# Substitutions in a minibinder against an Mth938-like protein

The binder covers a patch of the Mth938-like domain-containing protein from Comamonadaceae where a loop, a short helical stretch and a strand meet. Hydrophobic side chains lie there among polar groups and exposed backbone.

Target sequence: MQLHSDHADVQMVTAYGPGWIAVDKIEHQGNIVMASSGFLRPWNCTSFDSLTAEHFAALAELNAELIIFGSGAKLRFVHPSWLQPLMAKRIGFETMDTHAACRTYNVLAAEGRNVIAALILE

Starting minibinder, 91 residues: MKKKKELDKLVETFEERGNYHIDIMEYFLERGDYDQVRIQYARFLRFIRRFTKLFFSSSDPRETRKQLRRFKRLVRKFLRLARKIMRKVKQ

Predicted complex (target, then binder):
Amino acid sequence: MQLHSDHADVQMVTAYGPGWIAVDKIEHQGNIVMASSGFLRPWNCTSFDSLTAEHFAALAELNAELIIFGSGAKLRFVHPSWLQPLMAKRIGFETMDTHAACRTYNVLAAEGRNVIAALILE
Amino acid sequence: MKKKKELDKLVETFEERGNYHIDIMEYFLERGDYDQVRIQYARFLRFIRRFTKLFFSSSDPRETRKQLRRFKRLVRKFLRLARKIMRKVKQ
Repeated sequence: MQLHSDHADVQMVTAYGPGWIAVDKIEHQGNIVMASSGFLRPWNCTSFDSLTAEHFAALAELNAELIIFGSGAKLRFVHPSWLQPLMAKRIGFETMDTHAACRTYNVLAAEGRNVIAALILE
Repeated sequence: MKKKKELDKLVETFEERGNYHIDIMEYFLERGDYDQVRIQYARFLRFIRRFTKLFFSSSDPRETRKQLRRFKRLVRKFLRLARKIMRKVKQ
């Protein structure tokens, strides 16, 4: 008996280091938003300190079930008020350092979850 | 030469991450959004359950004692918030 899956290969973080990650073996050196649904794009920010509430409001428009925020090499938190658009849509939100975020994203994406990683790479 | 496990990193940050869950609950409580407080309360419980599972995976007694102290601090912070929630709900 053979089980069939219509699930396409889900994009995965395949490597990382200081200031960069590789997604499906393609290296990225800028801040990034990536989804288990398959899109990947630059995150329009230059650093953690340049983030605003609008960056998180924009994430809410992507309609994920869960946002994994990678805060960079160090664990850092944004003000809870910035999360209002996400919470209004009942989108989950978890913060961790970026390398932990990559590993967590891979686990959840492999489980078929609708997850977005929003990653600061500095 | 020491090799750090990925699991140990998650355990090390649990108190800070738990405090953030509590801060989110408090933010919505101060604004009177009790539906969000209930949602965030459930998320905090799920976070605690996940951490408890990871916590009992360690065989190092010294790490266990340290993590119990962190857990107690987090629970104490949560209980202070829970009393505040009960007070505001009764209004």

The binder's first helix runs from target loop residues L75 and F77 to the helical P80, S81, L83, Q84 and M87. Its second helix reaches target M87 and the backbone of R90 and I91. All structures and binding effects here are computed, not measured. Each trial modifies the best design so far, called the baseline, and is compared with it.

## Trial 1: Y20R

Y20R is predicted to diminish binding sharply. In helix 1, Y20 rests against target F77, P80, L83 and F93 and hydrogen-bonds to the V78 backbone. The arginine variant has no reliable placement, plausibly because a flexible, charged chain replaces a ring in hydrophobic surroundings.

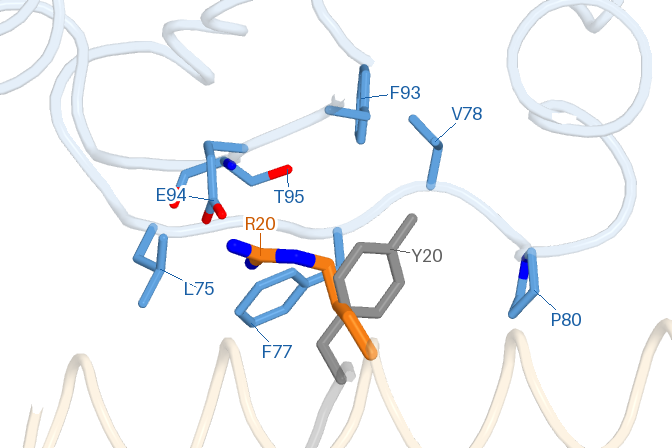
Y20R overlaid on the earlier pose, with the old side chain gray, the new one orange and target residues including F77, V78, P80 and F93 blue. The close-ups each come from a single predicted structure, whose polar contacts are dashed; the text goes by what most predictions agree on, which may be fewer bonds.

## Trial 2: I24Y+F28D

Together, I24Y+F28D greatly diminish predicted binding. These helix 1 residues cover the target's helical stretch, I24 at P80 and L83, and F28 at Q84 and M87. No dependable pose emerges, and the cause could be the added bulk, the new charge or both.

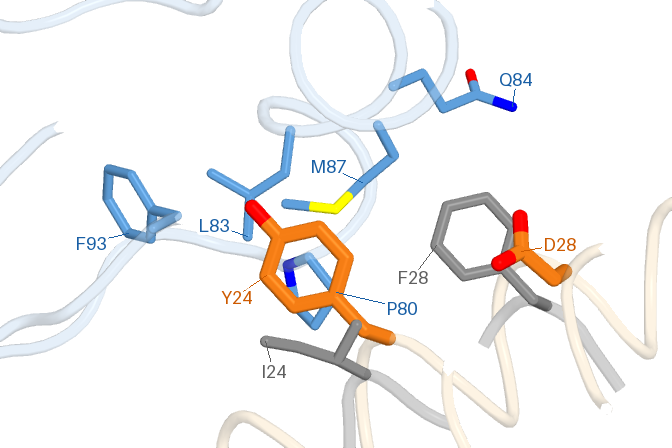
I24Y+F28D overlaid on the earlier pose, beside target P80, L83, Q84 and M87.

## Trial 3: H21K

H21K is predicted to boost binding and joins the baseline. The helix 1 histidine only grazes E94 on the target strand, whereas the longer, positively charged lysine forms a salt bridge with it. That pairing appears to outweigh the loss of contact between binder Y20 and target F93.

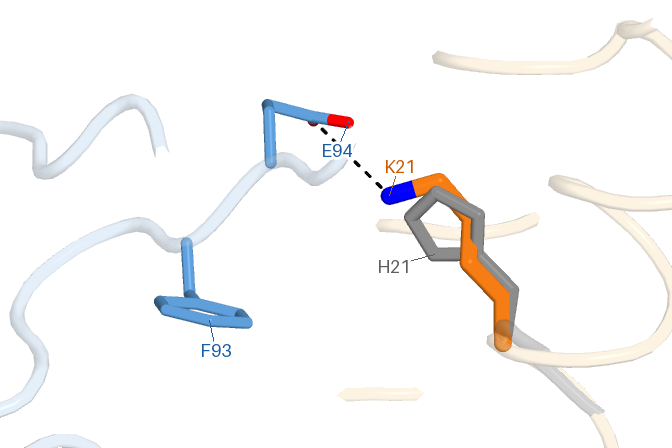
H21K with target F93 and E94.

## Trial 4: R17K

Although it preserves charge, R17K is expected to diminish binding. R17, in helix 1, lies against target F77, while lysine merely brushes L75, F77, T95 and M96. Arginine's flat guanidinium group may suit the aromatic ring better than a small amine does.

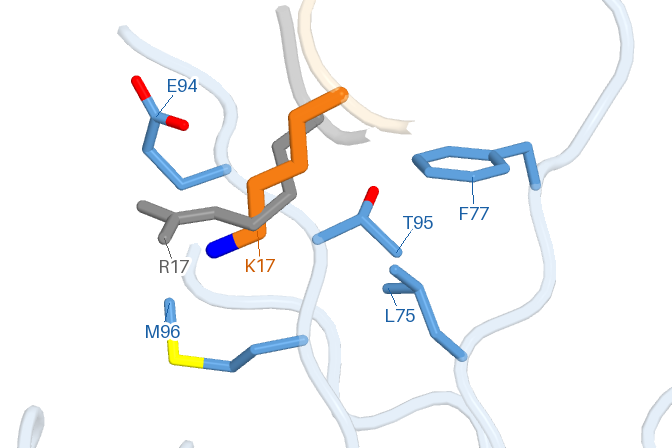
R17K near target L75, F77, E94, T95 and M96.

## Trial 5: Y20N

Modelled binding is greatly diminished by Y20N. Tyrosine spans target F77, P80 and L83 while bonding to the V78 backbone, but the variant cannot be placed with confidence. Asparagine can form hydrogen bonds too, yet probably lacks the necessary reach and nonpolar surface.

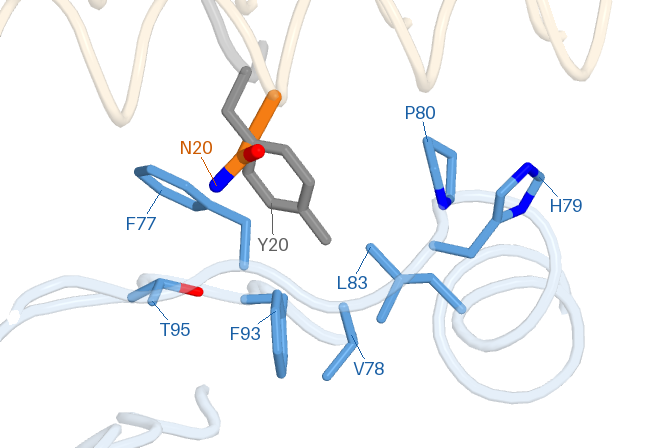
Y20N overlaid on the earlier pose, with target F77, V78, P80 and L83.

## Trial 6: E16D+R43I

E16D+R43I leaves predicted binding about the same, so the baseline stands. In helix 1, the shorter D16 keeps target F77 but loses L75. In helix 2, I43 gives up arginine's hydrogen bond to the target R90 backbone. Binder Y20 gains packing against target V78, so the losses may be either minor or offset.

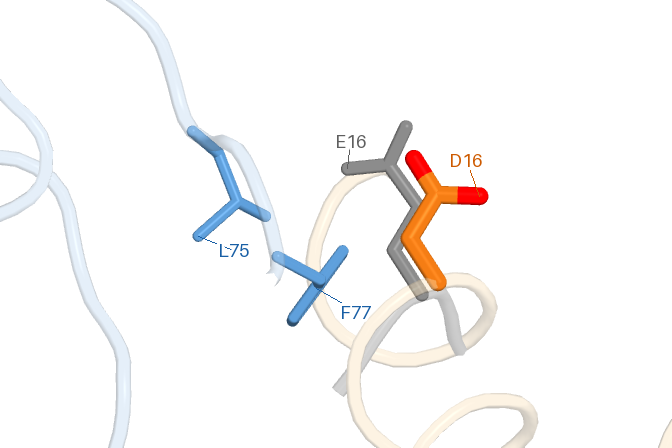
E16D with target L75 and F77.

## Trial 7: I24F

I24F is predicted to diminish binding severely. Isoleucine fits against target P80 and L83, and the phenylalanine variant finds no convincing pose. Both side chains are hydrophobic, which suggests a limit on size or shape, consistent with the earlier pair containing I24Y.

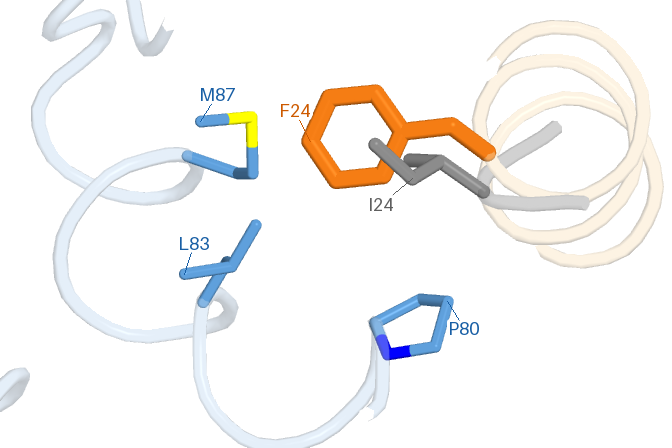
I24F beside target P80, L83 and M87.

## Trial 8: Y27N

With Y27N, computed binding diminishes steeply. Y27, in helix 1, lies across target H79, P80, S81 and Q84 and hydrogen-bonds to Q84. Asparagine only skims P80 and S81, apparently too short to cover this surface or make that bond.

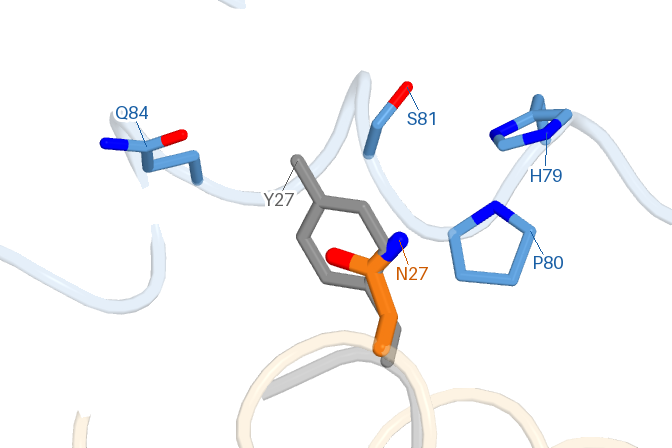
Y27N with target H79, P80, S81 and Q84.

## Trial 9: Y20Q+R31M

The pair Y20Q+R31M is expected to diminish binding drastically. It removes the ring seated on target F77, P80 and L83, along with an arginine in glancing contact with target Q84, and the pose becomes uncertain. Earlier substitutions at binder position 20 make Y20Q the likelier cause, though this trial cannot separate the two.

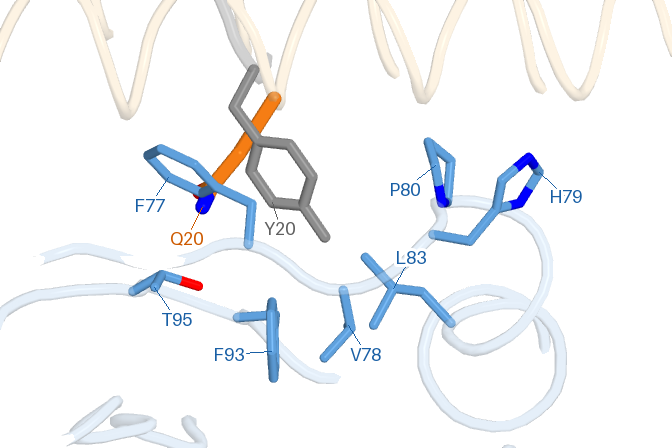
Y20Q overlaid on the earlier pose, near target F77, V78, P80 and L83.

## Trial 10: R17Q+Y20D

R17Q+Y20D strongly diminishes predicted binding. Both original side chains lean on target F77, and the variant has no trustworthy pose. Burying aspartate on a hydrophobic patch is probably costly, but losing the arginine may also contribute.

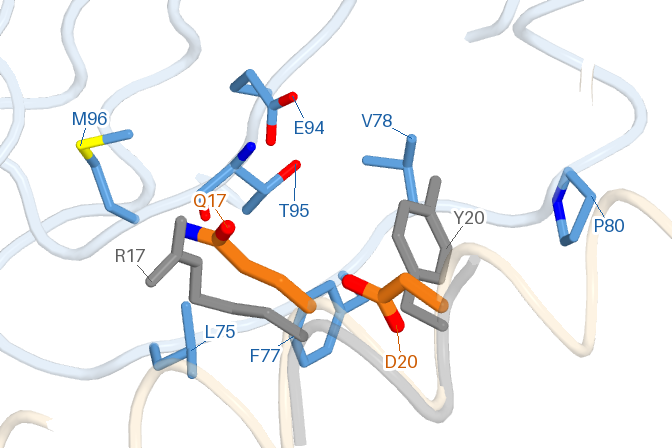
R17Q+Y20D overlaid on the earlier pose, with target L75, F77, V78, P80 and E94.

## Trial 11: F28W

F28W is predicted to diminish binding by a wide margin. Phenylalanine sits against target Q84 and M87, whereas the tryptophan variant yields no reliable arrangement. Aromatic character alone seems insufficient, and the larger double ring may not fit.

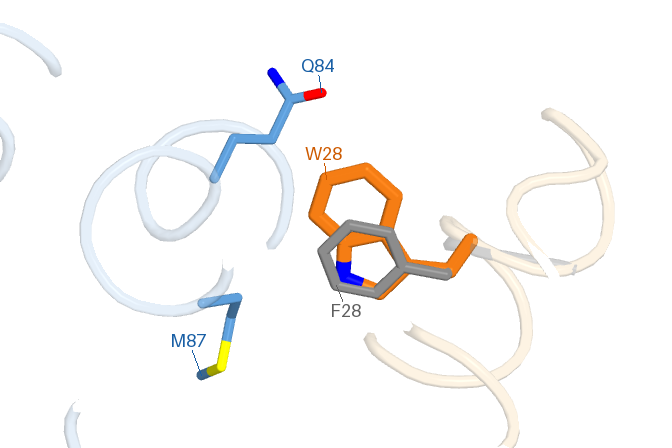
F28W overlaid on the earlier pose, beside target Q84 and M87.

## Trial 12: Y27W

Predicted binding diminishes with Y27W. Tryptophan retains target P80 and S81 but loses H79 and Q84, including the hydrogen bond. Elsewhere, binder Y20 gains packing with target V78, and binder E16 loses target L75. Keeping a broad ring may explain why the cost is smaller than with asparagine.

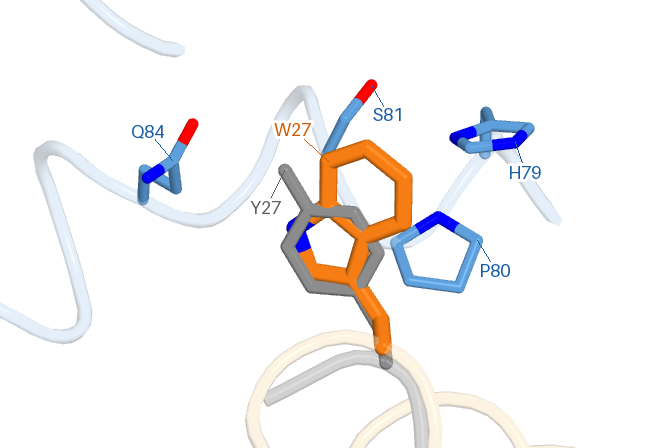
Y27W near target H79, P80, S81 and Q84.

## Trial 13: Y27D

Y27D is computed to diminish binding heavily. Aspartate still meets target P80 and S81 but not H79 or Q84, and binder F28 also loses target Q84. A short, charged group seems a poor substitute for tyrosine's wide face and distant hydroxyl.

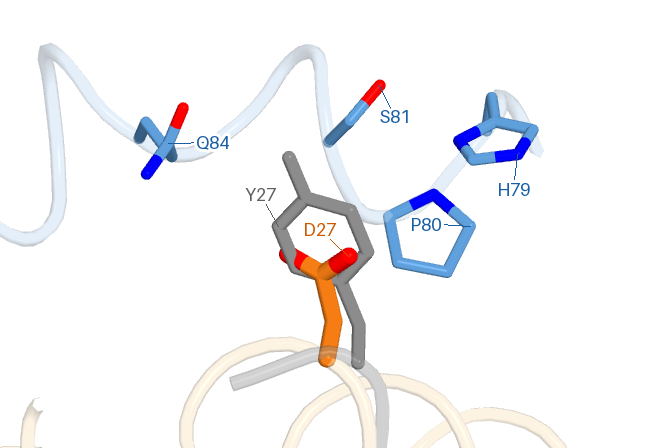
Y27D beside target H79, P80, S81 and Q84.

## Trial 14: I22V+E63K

I22V+E63K is predicted to boost binding, and both substitutions join H21K in the baseline. Neither position 22 in helix 1 nor position 63 in helix 3 holds a persistent contact with the target, before or after. The contacts do not explain the gain, and neither substitution can be credited alone.

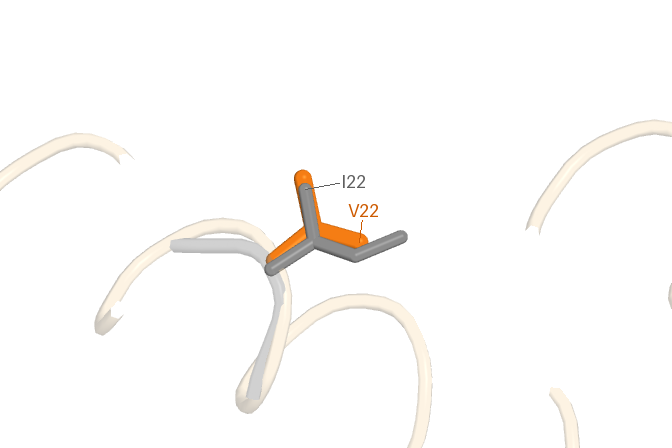
I22V, with no target residue close enough to draw.

## Trial 15: Q40N

Q40N makes no appreciable difference to predicted binding and is not kept. The helix 2 glutamine hardly reaches target M87, while asparagine settles against it. This closer contact from a similar amide appears to add little.

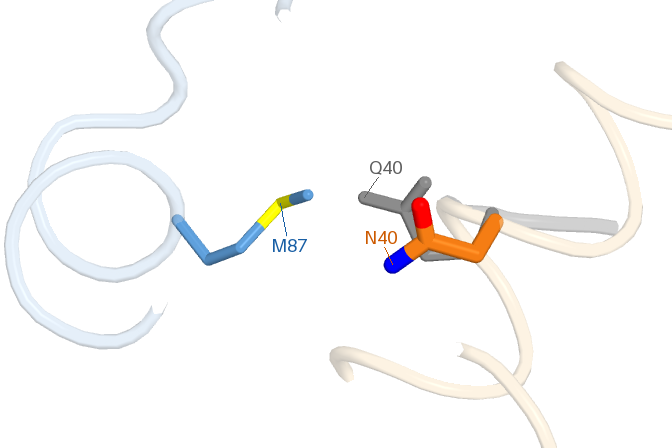
Q40N with target M87.

## Trial 16: Q91A

Modelled binding is essentially unchanged by Q91A, and the baseline stays. This residue ends the binder chain in a loop, where neither glutamine nor alanine steadily engages the target.

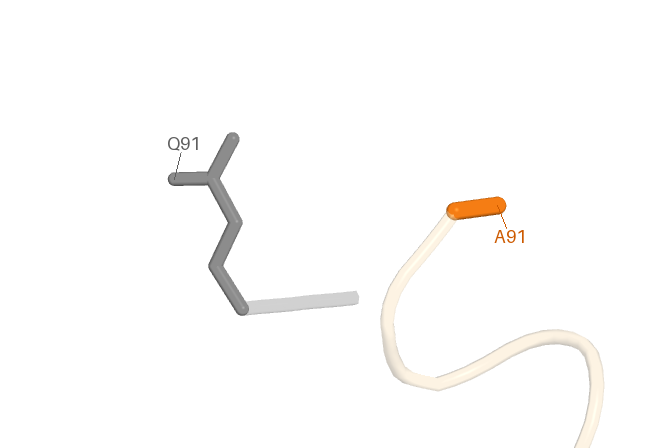
Q91A, with the old binder overlaid on the new pose and no target residue close enough to draw.

## The resulting design: H21K+I22V+E63K

The best design carries H21K+I22V+E63K. It is predicted to bind better than the start, and its interface is modelled with confidence.

Final sequence: MKKKKELDKLVETFEERGNYKVDIMEYFLERGDYDQVRIQYARFLRFIRRFTKLFFSSSDPRKTRKQLRRFKRLVRKFLRLARKIMRKVKQ

In this complex, binder R17 lies against target L75 and F77, hydrogen-bonds to the T95 backbone and, like binder K21, forms a salt bridge with target E94. From helix 2, Q36 packs against target M87 and bonds to its backbone, I39 meets target R90, and R43 bonds to that residue's backbone.

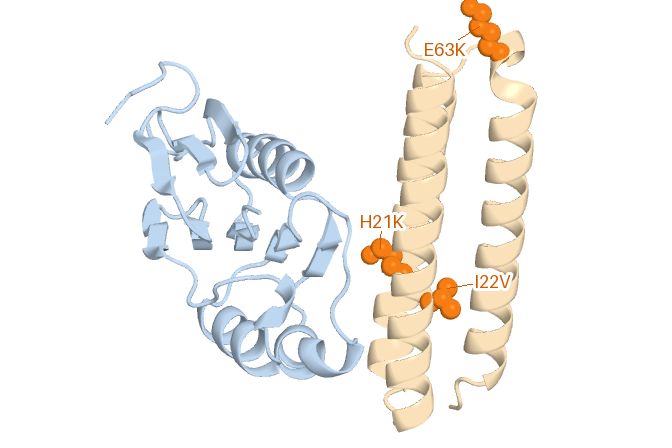
The whole final complex, with the target pale blue, the binder pale orange and the side chains changed by H21K+I22V+E63K as orange spheres.

## What this target wants from a binder

The predictions favor a closely fitted helix face built on binder positions 20, 24, 27 and 28. Tyrosine suits both 20 and 27, where it combines ring packing with a hydrogen bond, to the target V78 backbone and to target Q84 respectively. Position 24 favors a compact hydrophobe such as isoleucine against target P80 and L83, and position 28 favors phenylalanine against target Q84 and M87. Beside this core, arginine at 17 and lysine at 21 complement target E94.

The predictions disfavor charged or amide side chains at binder position 20, short polar ones or tryptophan at 27, bulkier side chains at 24 or 28, and lysine at 17. Binder positions 16, 40, 43 and 91 look more tolerant, at least for the substitutions tried.